# Fitting an antibody to the polar surface of SdhE

How does an antibody hold on to a surface rich in acids and amides? Such groups are already comfortable in water, so a binder has to replace the hydrogen bonds it displaces while finding what nonpolar surface it can. That is the problem posed by this site on the bacterial FAD assembly factor SdhE, where a short loop runs between helices.

The target sequence: MTTEAELNRLKWQCRRGMLELDLFLQNFLEGSYNKLPQKDQGLFAELLSNTDQDLYAWLTGQEEPSNEAFKRMVKLIRQQPKTIF

The starting antibody Fv: VH: EVQLQESGPSLVKPSQTLSLTCSVTGDSVTEQQWSWIRKFPGNKLEYMGYIAYDGSTFYHPSLKSRISITRDTSKNQYYLQLNSVTTEDTATYYCARGLGKYWGQGTSVTVSS VL: DIVLTQSPATLSVTPGDSVSLSCRASQSIDNQLHWYQQKSHESPRLLIKYASRLLSGIPSRFSGSGSGTDFTLSINSVETEDFGMYFCQQVKNKSKTFGGGTKLEIK

All structures and binding effects here come from a prediction model, so they are plausible guesses and not measurements. Numbering runs sequentially along each chain. Antibody residues are marked VH or VL, and the rest belong to SdhE.

At the start, VH Q33 and VH L99 form backbone hydrogen bonds with the target loop at G61 and Q62. Salt bridges join VH E31 to K75, VL K49 to E63 and VL R53 to D54. Each candidate is made from, and compared with, the best design so far: the incumbent.

## VL Q32W

What happens when a glutamine in CDR-L1 becomes tryptophan? Predicted affinity increases greatly, and this candidate becomes the incumbent.

The glutamine only grazes Q53, whereas the tryptophan lies against M18, Q53 and Y56. Methionine and tyrosine are good partners for a broad aromatic ring, so the gain probably comes from burying their surfaces. A salt bridge also appears between VL K94 and E20.

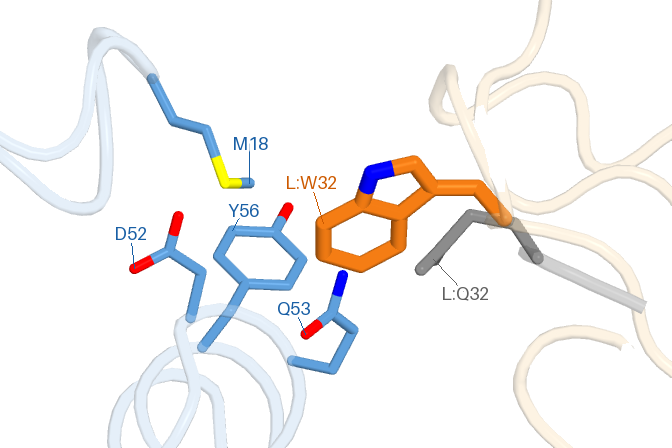
VL Q32W near M18, D52, Q53 and Y56, with the old side chain in gray, the new one in orange and target residues in blue. Dashes in these pictures mark polar contacts in a single prediction; the text follows the consensus of the predictions, so the two can differ.

## VL Y50P

Can proline stand in for a CDR-L2 tyrosine? The mutation is computed to be strongly unfavorable and is dropped.

Both residues touch Q53, but proline offers no aromatic face and restricts the backbone. The interface seems to shift: VH L99 reaches A57 and VL W32 reaches D52, while the salt bridges from VH E31 to K75 and VL K94 to E20 disappear.

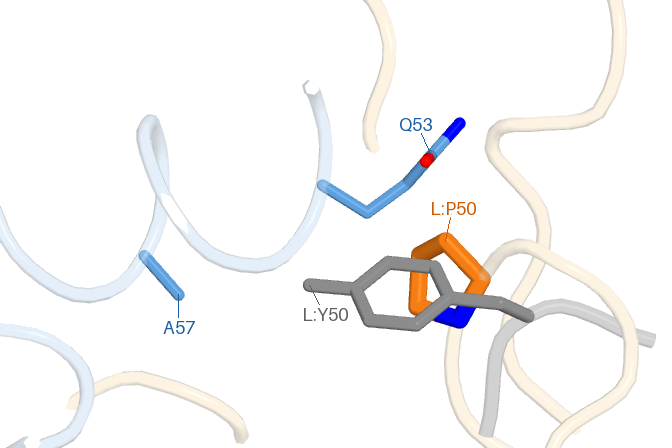
VL Y50P beside Q53 and A57.

## VH Y53F/L99V and VL W32Y/Y50F

Do these conservative swaps add up to anything? Together they lower predicted affinity, so the incumbent stays.

VL Y32 misses Y56, and VH V99 loses both the backbone hydrogen bond to Q62 and the contact with E63. VL F50 still meets Q53, while VH F53 adds F24 to its neighbors. New links form, including a VH R97 salt bridge to E64, but apparently do not compensate. No single mutation can be blamed.

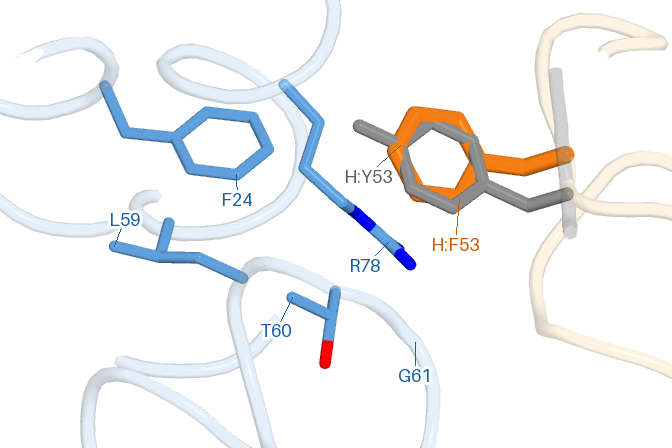
VH Y53F among F24, L59, T60, G61 and R78.

## VH Q32F

How does phenylalanine fare in place of a CDR-H1 glutamine? By the model, this candidate is more likely to bind, and it takes over as incumbent.

A hydrogen bond to E64 gives way to ring contacts with G61 and E64, and VH Y53 gains a hydrogen bond to the L59 backbone. An exposed hydrogen bond competes with water, so covering the loop may be worth more. Even glutamate has a nonpolar stem for a ring to rest on.

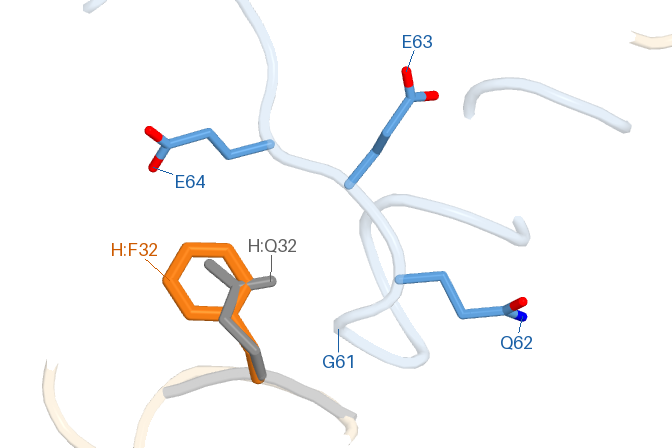
VH Q32F alongside G61, Q62, E63 and E64.

## VH Y53L

Will leucine do the job of a CDR-H2 tyrosine? Predicted affinity decreases, and the tyrosine is kept.

Leucine still reaches G61 and R78, but loses T60 and the hydrogen bond to L59. Salt bridges from VH E31 to R78 and VL K94 to E20 also go. A flat ring probably spans the stretch from T60 to R78 better than a shorter, branched chain.

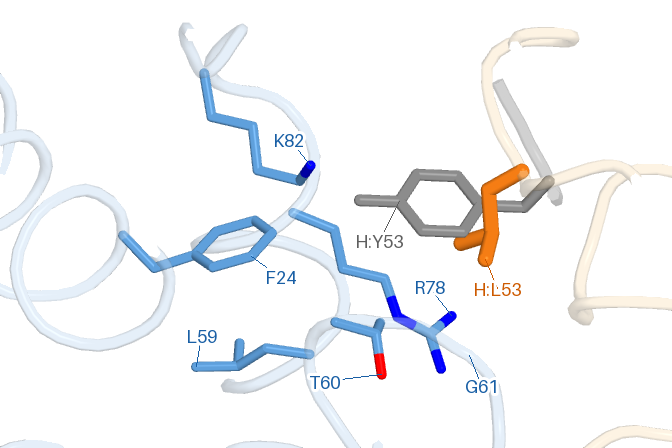
VH Y53L with F24, L59, T60, G61, R78 and K82.

## VH G98S

What does a small side chain do in place of this CDR-H3 glycine? The model finds it unfavorable, leaving the incumbent in place.

Serine makes fuller contact with Q62 than glycine does, yet neighboring VH L99 loses its backbone hydrogen bond to that residue. The VH E31 bridge to R78 is lost too. Glycine may allow a loop shape or a close approach that a side chain disturbs.

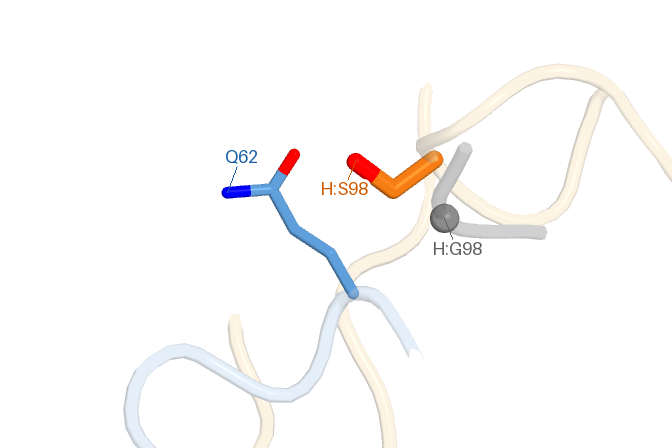
VH G98S next to Q62.

## VL K96R

Does it matter which positive residue sits here in CDR-L3? Predicted affinity is essentially unchanged, and lysine stays.

Lysine donates a hydrogen bond to Q62, while arginine merely brushes it. VH E31 again loses its bridge to R78, which suggests that neither interaction is decisive.

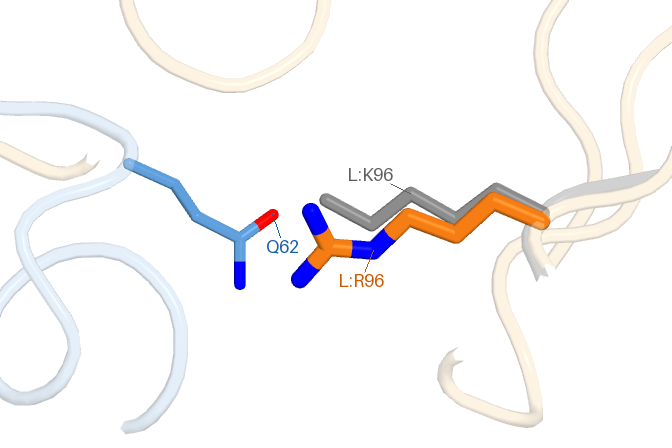
VL K96R next to Q62.

## VH G98L

How about leucine in place of the CDR-H3 glycine? This candidate is far less likely to bind, by the model, and is set aside.

Leucine presses against Q62 and E63, and VH Q33 gains a hydrogen bond to the T60 backbone. However, VH E31 loses both its hydrogen bond and its salt bridge to R78. With serine costly and leucine more so, the likely explanation is that added bulk pushes the partners out of register.

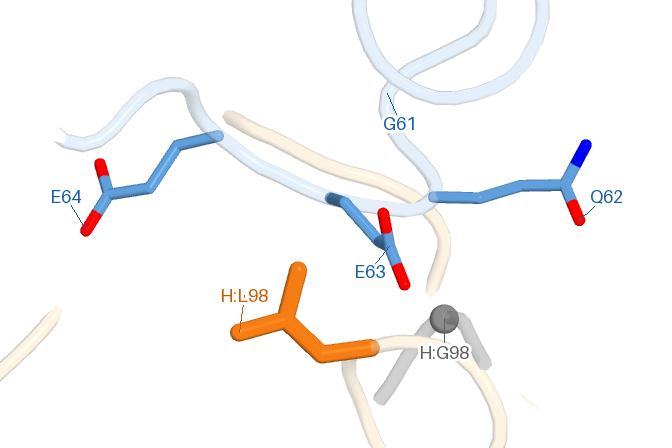
VH G98L against G61, Q62, E63 and E64.

## VH Q33E

What follows from turning a CDR-H1 amide into an acid? The change is computed to be about neutral and is not carried forward.

Glutamate keeps the backbone hydrogen bond with G61 and the contact with Q62, as might be expected of a similar shape using the same main-chain atoms. VH Y53 loses its hydrogen bond to L59 at no evident cost.

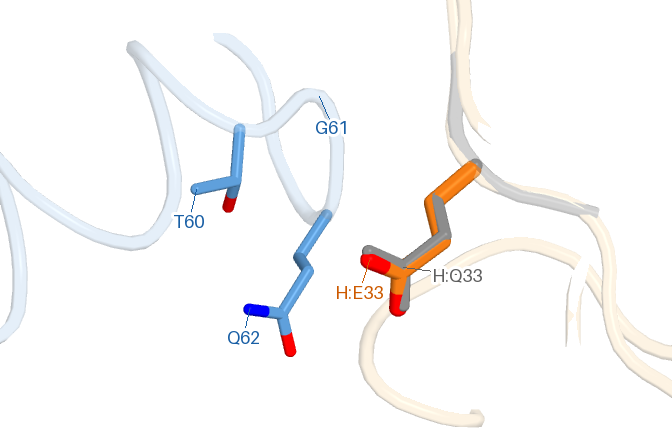
VH Q33E near T60, G61 and Q62.

## VH V29I/A52G/Y53F and VL W32N

What is the effect of changing CDR-H1, CDR-H2 and CDR-L1 at once? Predicted affinity holds about level, so the incumbent remains.

VH positions 29 and 52 have no lasting target contact before or after. VH F53 keeps T60 and R78, loses L59 and G61, and picks up F24. VL N32 trades the tryptophan's broad contact for a hydrogen bond to Q53. That bond or the other mutations may offset the missing ring, but this candidate cannot separate them.

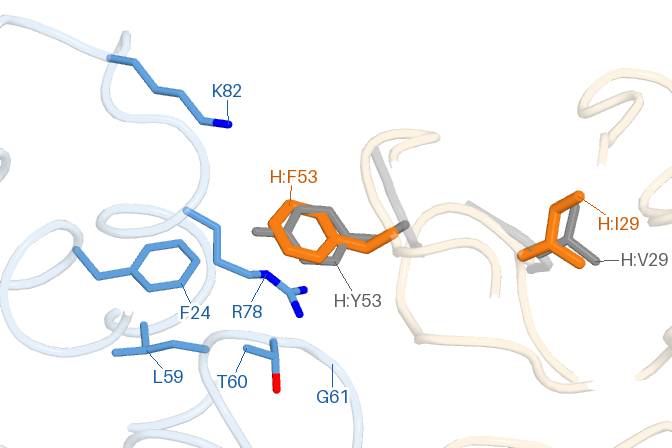
VH Y53F and VH V29I, shown with F24, L59, T60, G61, R78 and K82.

## VL Y50I

Is isoleucine a match for the CDR-L2 tyrosine? It is computed to be unfavorable, and the tyrosine survives.

Contact with Q53 persists, and the VH E31 bridge to R78 drops out. These contacts explain little, though tyrosine may cover the glutamine's flat amide better than either isoleucine or proline.

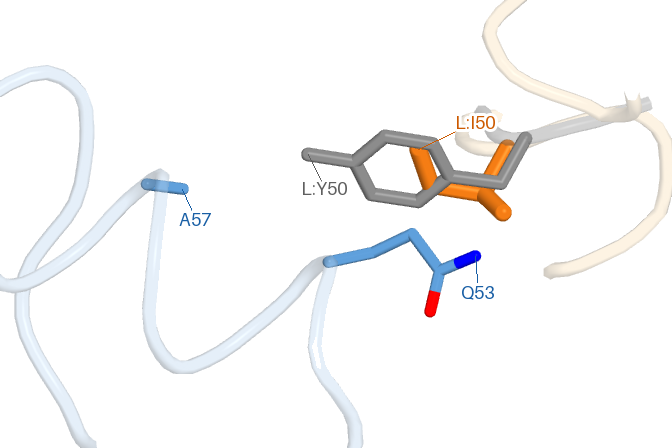
VL Y50I beside Q53 and A57.

## VH E31D/A52G/L99I and VL D30S

Where does this mix of small changes lead? Predicted affinity increases, and the new incumbent carries all of them.

The contacts do not show why. VH D31 keeps the hydrogen bond to the R78 backbone but gives up the salt bridges to K75 and R78. VH I99 preserves leucine's interactions with Q62 and E63, and VH G52 and VL S30 make no stable target contact. Elsewhere, VH F32 leaves G61 and VH Y53 loses its bond to L59. Removing VL D30 could ease repulsion from an acidic site, but no mutation can be credited alone.

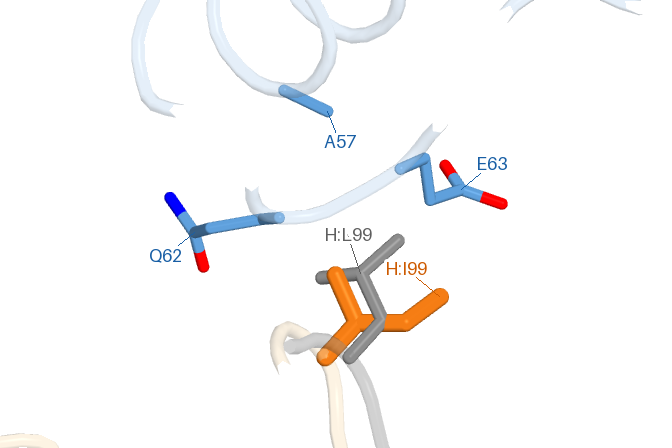
VH L99I with A57, Q62 and E63.

## VH F32N

Can a small amide replace the CDR-H1 ring? The model makes this candidate less likely to bind, so phenylalanine is retained.

Asparagine gives up E64 and only skims G61. VH D31 loses its hydrogen bond to R78, although VH Y53 regains its bond to L59. Both amides tried here fare worse than phenylalanine, which points to the value of covering the loop.

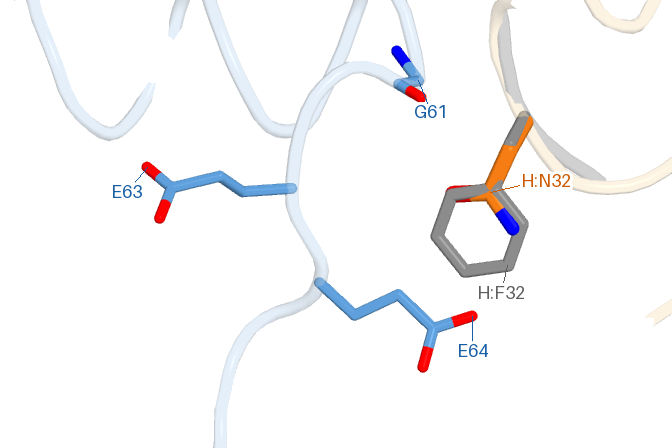
VH F32N near G61, E63 and E64.

## VH F32V/W34L/Y53F and VL W32K

How does the design respond when several aromatic residues change together? Predicted affinity falls sharply, and none of the mutations is kept.

VH V32 touches Q62 instead of E64, and VL K32 has only a glancing contact with M18. VH F53 holds T60 and R78, but the VL K94 bridge to E20 and the VL K96 bond to Q62 vanish. VH W34 makes no regular target contact but normally sits in the domain's core, so replacing it may unsettle the loops. Any of these could contribute.

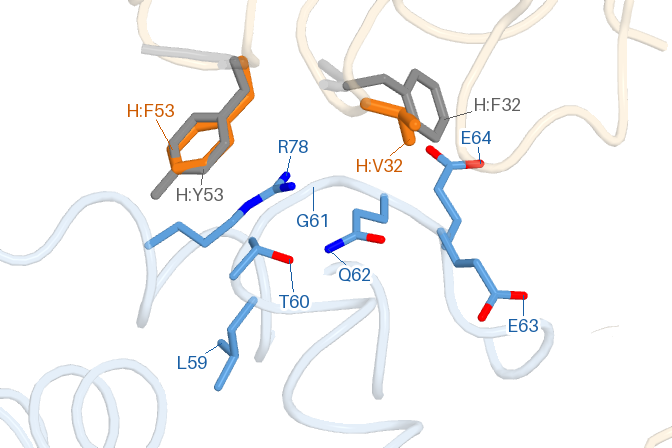
VH Y53F and VH F32V with L59, T60, G61, Q62, E63, E64 and R78.

## VH D31G/Y53F and VL N31Y/R53K

What comes of pairing changes in the first two CDRs of each chain? The combination is computed to be unfavorable, and the incumbent stands.

VH G31 still bonds to the R78 backbone, and VH F53 adds F24. VL Y31 swaps a hydrogen bond to Q53 for simple contact, while VL K53 fails to keep arginine's salt bridge to D54. VH D27 also comes close to the like-charged E64. Poorer polar pairing is a plausible cause, though no mutation is isolated.

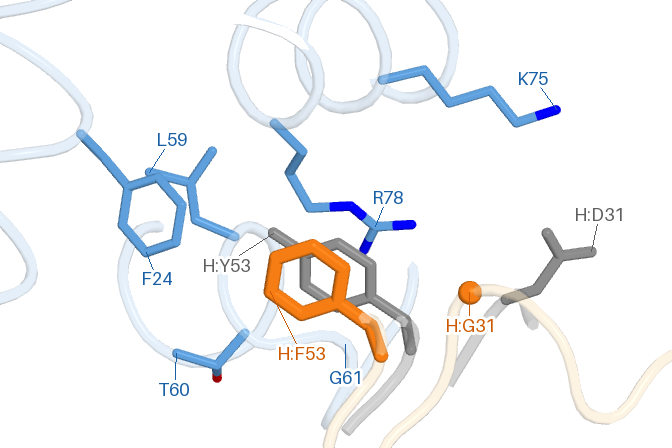
VH Y53F and VH D31G with F24, L59, T60, G61, K75 and R78.

## VL W32I

Would an aliphatic side chain serve in place of the CDR-L1 tryptophan? Predicted affinity decreases, so tryptophan stays.

Isoleucine loses M18 and Y56 and scarcely reaches Q53. Being hydrophobic is apparently not enough, since it offers neither tryptophan's reach nor asparagine's hydrogen bond.

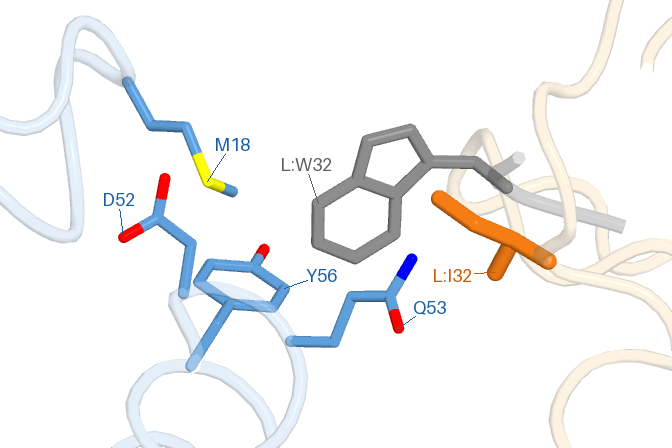
VL W32I facing M18, D52, Q53 and Y56.

## The resulting design

The best design carries VH E31D/Q32F/A52G/L99I and VL D30S/Q32W. Its predicted affinity is far higher than that of the start, and the model is confident about the interface.

Its sequence: VH: EVQLQESGPSLVKPSQTLSLTCSVTGDSVTDFQWSWIRKFPGNKLEYMGYIGYDGSTFYHPSLKSRISITRDTSKNQYYLQLNSVTTEDTATYYCARGIGKYWGQGTSVTVSS VL: DIVLTQSPATLSVTPGDSVSLSCRASQSISNWLHWYQQKSHESPRLLIKYASRLLSGIPSRFSGSGSGTDFTLSINSVETEDFGMYFCQQVKNKSKTFGGGTKLEIK

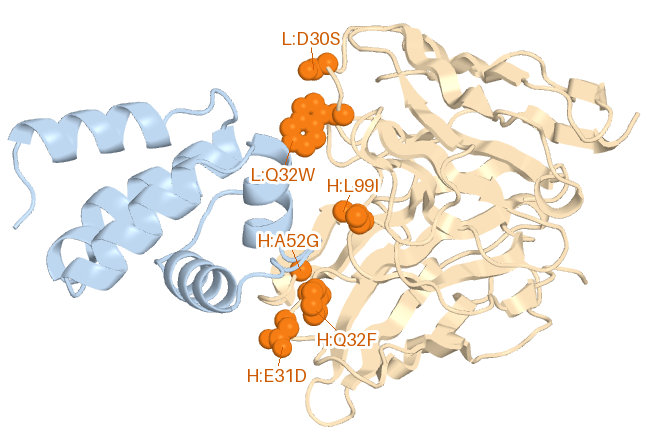
The whole final complex, with SdhE in pale blue, the antibody in pale orange and side chains that differ from the start as orange spheres.

## What SdhE wants from a binder

The predictions favor aromatic rings laid across this polar site: tryptophan at VL 32 over M18, Q53 and Y56, phenylalanine at VH 32 against E64, tyrosine at VH 53 across T60 and R78, and tyrosine at VL 50 against Q53. Replacing any of these alone with a nonaromatic residue lowers predicted affinity in the cases tried, although asparagine at VL 32 is tolerated alongside other mutations.

The target loop is held through its backbone, at G61 by VH 33 (glutamine or glutamate) and at Q62 by VH 99 (leucine or isoleucine), with glycine preferred at VH 98. Around it, the best design pairs VL K49, R53 and K94 with the acids E63, D54 and E20, and VL N31 with Q53. The salt bridges from VH 31 appear dispensable.

The model argues most strongly against bulk at VH 98, proline at VL 50, and stripping several aromatic residues at once.